The target is a Mov34/MPN/PAD-1 family protein from Bacillales.

Target sequence: MLDHQYQLPSNHFLKITLNSYQVMKSFIQLEKNSCEAGGILVGRVLDESNNFIIDDVSSPMPTDHRRRNHFYRHPNGHQDFFDKKWGESKNTCFYLGEWHTHPEPSPYPSHIDFQTWRRLLKFPTQNISVLFFIILGTSQMKIWQGTNNNGAIRIELVAASKIDA

Starting minibinder sequence: MARRRRRKARAETPDGIEFELSVDDDGNFYLEVDAEDALKLQEYLLRNGFKRIKLKPVFDEDEPSLAIVVVRRRNKRRMRELFGVD

Folding the sequences together gives this model.
């Protein structure tokens, strides 16, 4: 198995580049006073197979709301991050979803997390029907895949792995 | 040097899909539309002979989302013919 590559339903894969993984890992809430962190996922959809590569992630921004057990991603800053990648990719990159941290070792999404994810899936804003949602606890990273098929929103856990030392 | 703010114009399709139009530094048209109408707008443009249309997300948390339909500058004549813009 290649590092940070995950099997999805329907024999597709998700890959997270080493850089993206290391950025997210650097925000894990290992200290008592650490606040939740998060950002957006940006990357590629491989044309013929619906395989996904997360190439870049944004980091927390001054406009974000951060507490020990809460993260709210404000659009300011994150839109500029995406727009830079959009230009660099010559208008071909995709918004692939969201990431954030939790203070517990094995993360579980809150009711608010699920509501936010459903809102993000409600109206297709790109020519893809899939988003990924990543939560990093202190010991495990978990990935959910969200889809919207003609208004039928489905969110399912697709990966759980230990976070490297 | 400070970046100049883009001018925006309002336009709509015959079916009443409203959007705000701006032009980027490369001459591409950015059609800002409610997210629920983005695919419909894309379909309308494709039916009218536009090519290479992309959707770009907008992260505006004040609304349940906007999207930008990006129309390459090669479609400038059709943009003028359909919406009266340059």

Every structure and binding outcome here comes from prediction, and none has been measured.

The first mutant, P57N, is predicted to impair binding severely. Pro57, in the binder's fourth strand, rests against the target's Phe82, Tyr95 and Gln126 and makes a backbone hydrogen bond to Gln79. With asparagine, no reliable pose emerges. Proline probably supplies both a nonpolar ring for the aromatic surface and a constrained backbone. The starting sequence remains the working design.

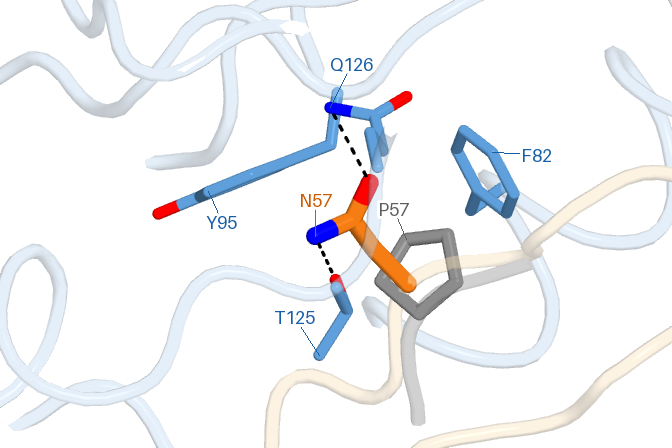
P57N beside target Phe82, Tyr95, Thr125 and Gln126, with the old side chain gray, the new one orange and target residues blue. Each close-up shows one of several predicted models, with close polar atoms joined by dashes; the description keeps to bonds found in a majority of the models.

Combining P57W with F59S is also expected to hurt greatly, and the complex cannot be modelled with confidence. The binder's Phe59 normally lies among target Ile40, Pro75, His78, Gln79, Phe82 and Tyr95. Serine would leave much of that space empty, while tryptophan may crowd the proline site, but their effects cannot be separated. Neither is kept.

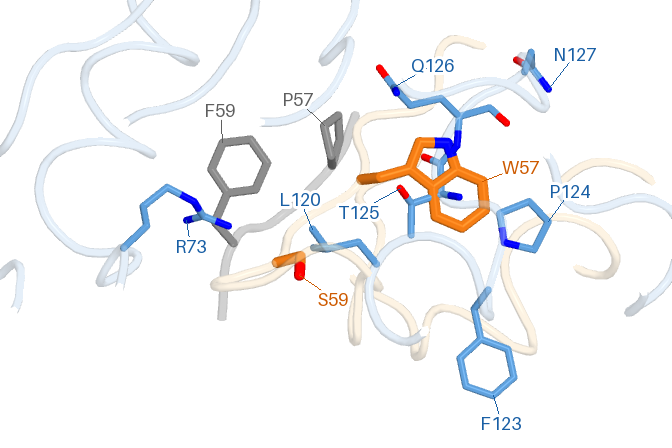
P57W and F59S laid onto the earlier pose, near target Arg73, Leu120 and Phe123 through Asn127.

With L66V, the modelled interface improves. Leucine and valine both just graze target Thr125 from the binder's fifth strand. Nearby, binder Glu61 exchanges its contact with target Tyr72 for a hydrogen bond to His74. Valine favors strand conformations and may help position the adjoining loop, though the contacts establish no cause. Val66 enters the working design.

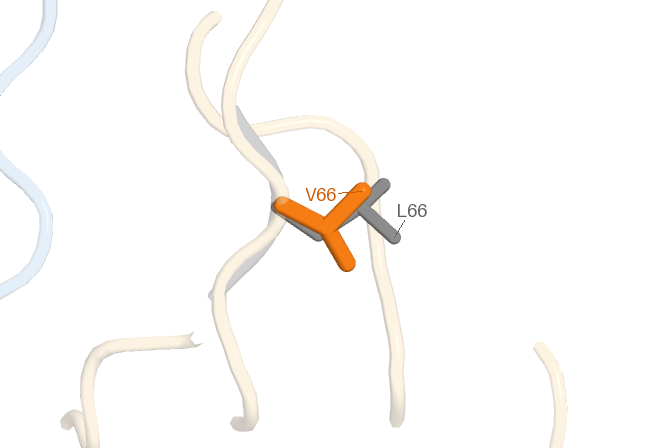
L66V, with no target residue close enough to be drawn.

K54W is predicted to strengthen binding. Both side chains lie against target Trp86 and Asn91 from the fourth strand. Lysine's hydrogen bond to the Asn91 backbone disappears, as do binder Leu55's contacts with target Thr125 and Asn127. A broad aromatic ring against Trp86 may make up for these losses, and Trp54 is carried forward.

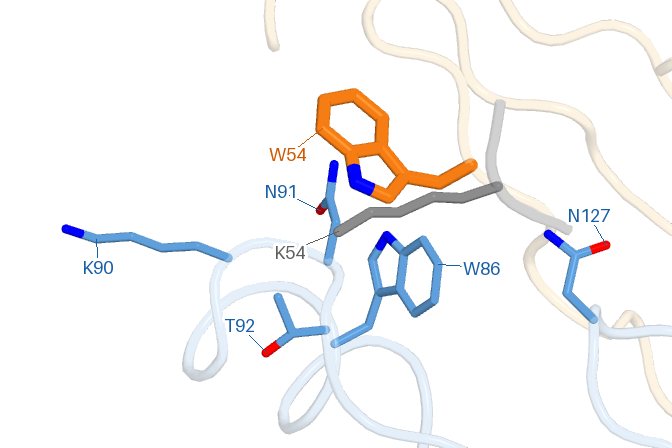
K54W among target Trp86, Lys90, Asn91, Thr92 and Asn127.

The next mutant pairs L21I with the reversal W54K and is predicted to be harmless. Position 21, in the second strand, stays off the interface. Lys54 recovers its hydrogen bond to the target's Asn91 backbone, and Leu55 touches Thr125 again. Either Ile21 offsets the loss of tryptophan or the advantage of Trp54 is less firm than it seemed. The working design retains Leu21 and Trp54.

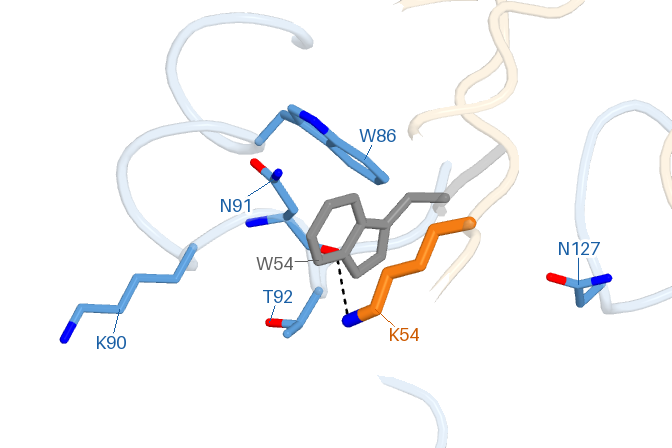
W54K among target Trp86, Lys90, Asn91, Thr92 and Asn127.

M1T leaves predicted binding essentially unchanged. Neither methionine nor threonine at the binder's N-terminus makes a lasting contact with the target, and the mutation is not adopted.

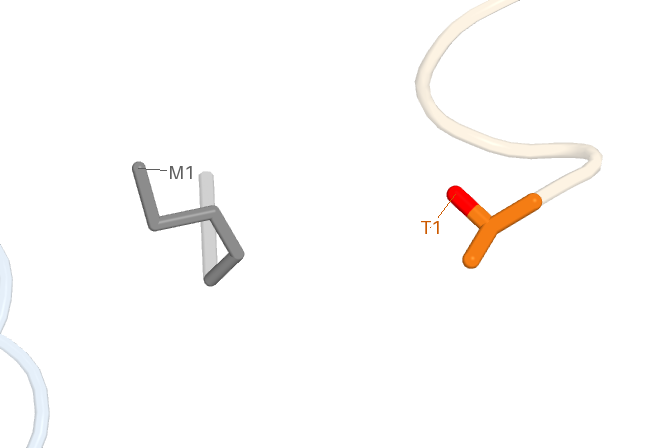
M1T, with the old binder laid onto the new pose and no target residue near enough to draw.

The modelled interface deteriorates sharply with K56I. Lys56, in the fourth strand, lays its hydrocarbon stem against target Phe82 and Trp86 and forms a salt bridge with Asp83. Isoleucine preserves the aromatic contacts but offers the carboxylate no partner, which likely explains the damage. Binder Trp54 also loses touch with target Asn91, and a new hydrogen bond from binder Tyr30 to Trp86 does not compensate. Lys56 stays.

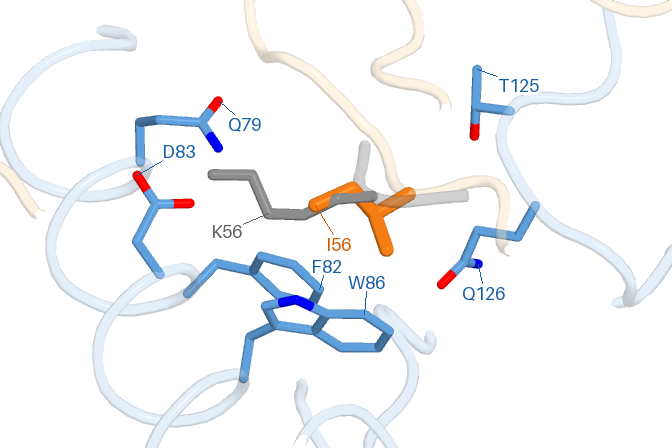
K56I near target Gln79, Phe82, Asp83 and Trp86.

A2S is expected neither to help nor to hurt. Ala2, in the N-terminal loop, only brushes target Asp80, and serine has no persistent contact. So marginal a touch appears dispensable, and the working design is unchanged.

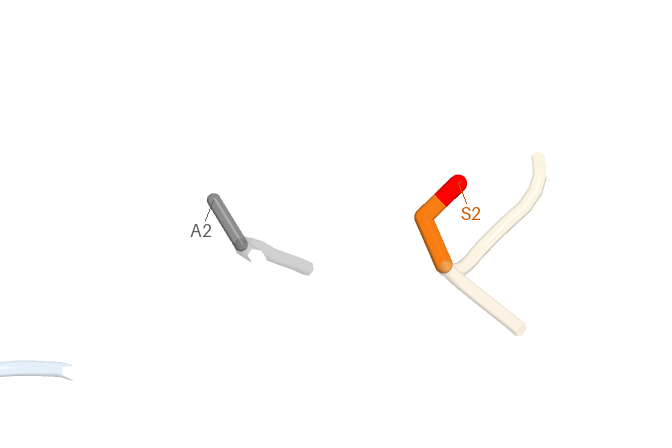
A2S, with the old binder laid onto the new pose and no target residue within drawing range.

Likewise, R10K is predicted to be harmless. It conserves the positive charge at a first-strand position where neither residue engages the target. Arg10 is retained.

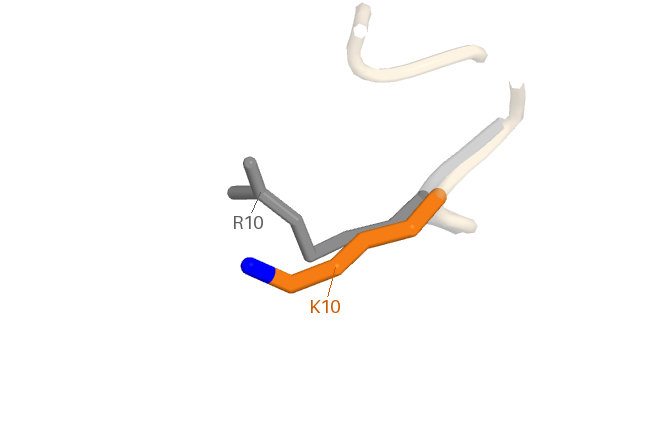
R10K, shown with no target residue nearby.

Together, A35M and E61D are predicted to weaken binding substantially. Ala35, in the binder's first helix, sits against target Phe123, whereas methionine makes no stable contact. In the loop, Glu61 grazes target Tyr72, while the shorter aspartate meets Pro75. Binder Glu36, Trp54 and Lys56 lose contact with Phe123, Trp86 and Phe82 respectively, and binder Tyr30 and Val70 now reach Trp86. Such scattered changes suggest that the whole binder shifts, though neither mutation can be singled out. Both are discarded.

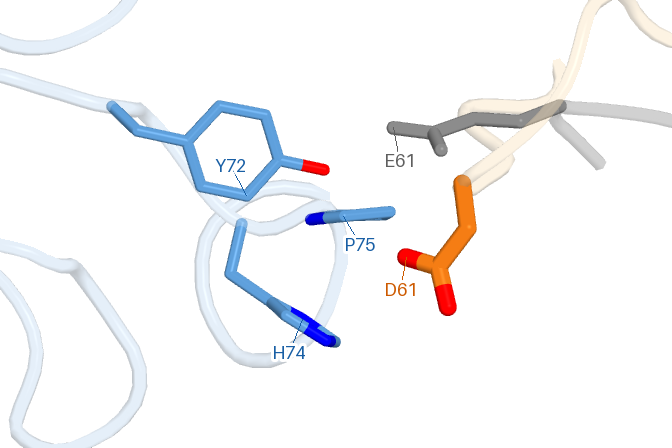
E61D near target Tyr72, His74 and Pro75, with the old binder laid onto the new pose.

E36F is predicted to be harmful. Glu36 leans on target Phe123 from the first helix, presumably through its methylene groups. Phenylalanine might seem a natural partner for that ring, yet it makes no lasting contact, and binder Pro64 touches Phe123 instead. The rigid ring may be unable to adopt the position that flexible glutamate finds. Glu36 remains.

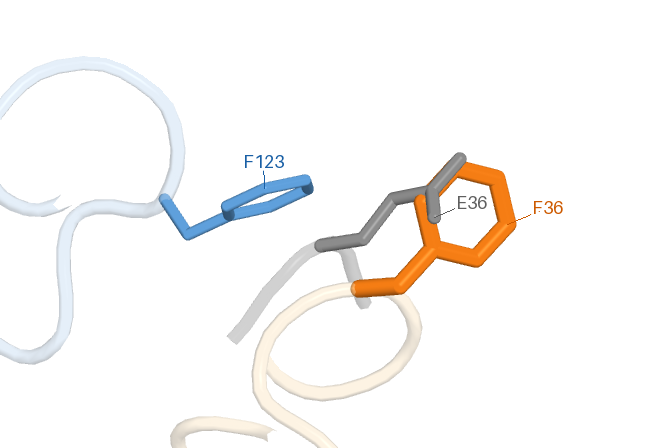
E36F beside target Phe123.

K56Y is expected to hurt, although less than K56I. Tyrosine keeps the contacts with target Phe82 and Trp86 and replaces the Asp83 salt bridge with a hydrogen bond. Binder Leu55 gains a contact with Thr125 and a backbone hydrogen bond to Asn127, while Val66 leaves Thr125. The order of lysine, tyrosine and isoleucine suggests that Asp83 prefers a positive charge and is only partly satisfied by a neutral donor. The working design keeps lysine.

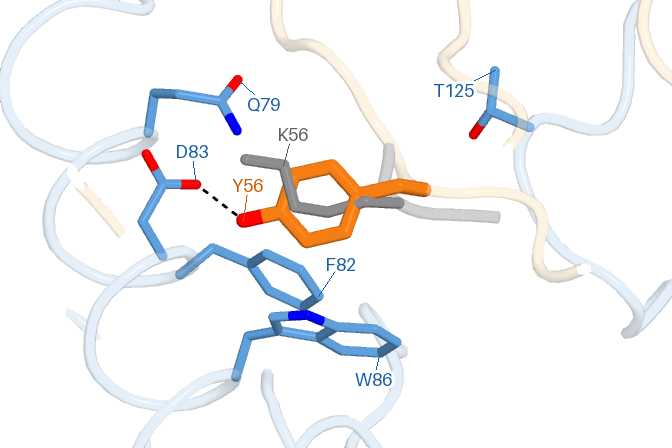
K56Y near target Gln79, Phe82, Asp83 and Trp86.

On its own, F59Q is predicted to impair binding drastically, leaving no dependable pose. Phe59 projects from a binder loop into the largely hydrophobic site around target Ile40, Pro75, Phe82 and Tyr95, with its backbone hydrogen-bonded to Gln79. A polar amide is probably a poor substitute for the ring there, consistent with the mutant containing Ser59. Phe59 is preserved.

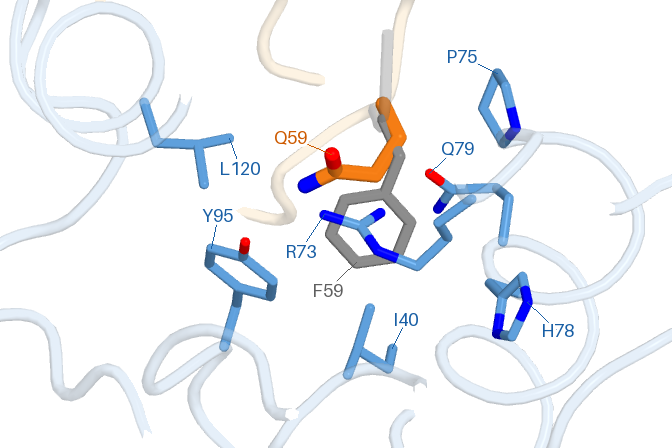
F59Q amid target Ile40, Pro75, His78, Gln79 and Tyr95.

D26Q with V71D is expected to help. Both lie in binder loops. Asp26 has no regular target contact and Gln26 just reaches target Gly87, while position 71 stays clear of the target as either residue. These contacts do little to explain the gain, and neither mutation can be credited alone. Both join the working design.

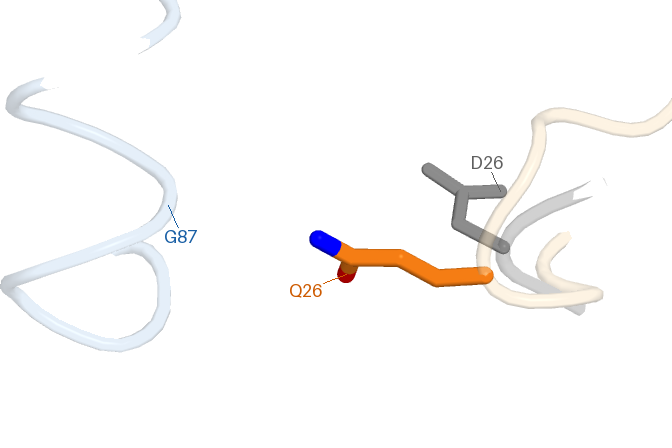
D26Q near target Gly87.

When A35P accompanies E61I, the modelled interface deteriorates markedly. Ala35 skims target Phe123, Pro124 and Thr125, whereas proline settles against Phe123 alone. Glu61 rests on target His74 and Pro75, but isoleucine moves to Arg73, Thr116 and Arg119. Binder Asp60 takes over from Phe59 at Pro75, and binder Gln42 loses its hydrogen bond to Asn127. Proline may disturb the helix, or isoleucine may pull the loop out of place. Neither is kept.

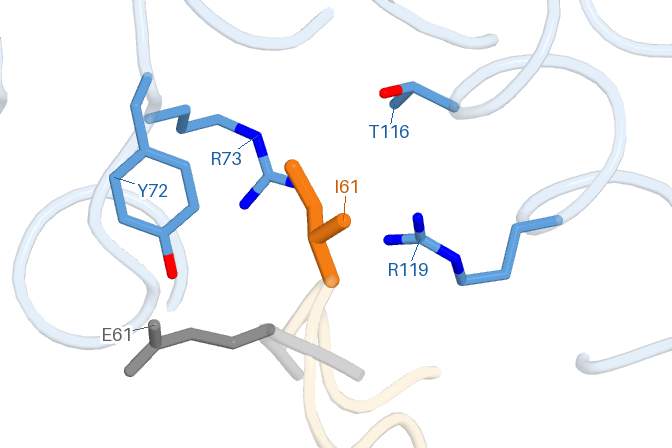
E61I near target Tyr72, Arg73, Thr116 and Arg119, with the old binder laid onto the new pose.

The best design carries D26Q, K54W, L66V and V71D. Its interface is modelled with confidence, and it is predicted to bind far more strongly than the starting design.

Final sequence: MARRRRRKARAETPDGIEFELSVDDQGNFYLEVDAEDALKLQEYLLRNGFKRIWLKPVFDEDEPSVAIVVDRRRNKRRMRELFGVD

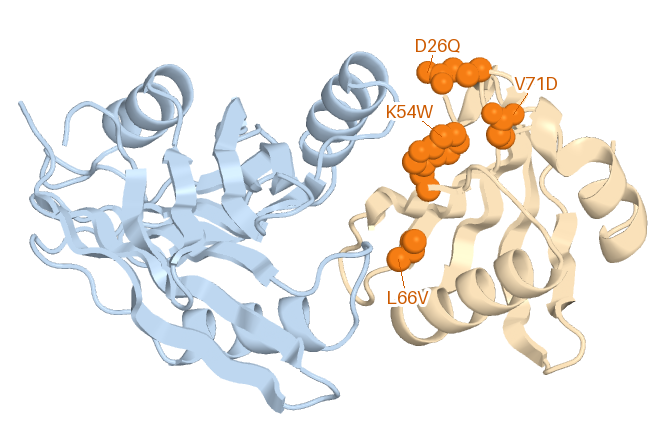
The final complex, with the target pale blue, the binder pale orange and the side chains that differ from the start as orange spheres.

For this target, the predictions favor a binder built around positions 56, 57 and 59: lysine to pair with target Asp83 while lying across Phe82 and Trp86, proline against Phe82 and Gln126, and phenylalanine in the site lined by Ile40, Pro75, His78 and Tyr95. The backbones at 57 and 59 hydrogen-bond to Gln79. Around this core, they favor valine at 66 beside Thr125 and, less certainly, tryptophan at 54 against Trp86. The binder's first helix adds Glu36 on Phe123, Leu39 on Pro124 and Gln42 bonded to Asn127, while its loop places Glu61 by His74 and Pro75. Gln26 and Asp71 are supported only as a pair.

The predictions argue against removing the charge at 56, placing polar side chains at 57 or 59, putting an aromatic ring at 36, or changing Ala35 and Glu61 together. The modest substitutions tried near the N-terminus make no appreciable difference to predicted binding.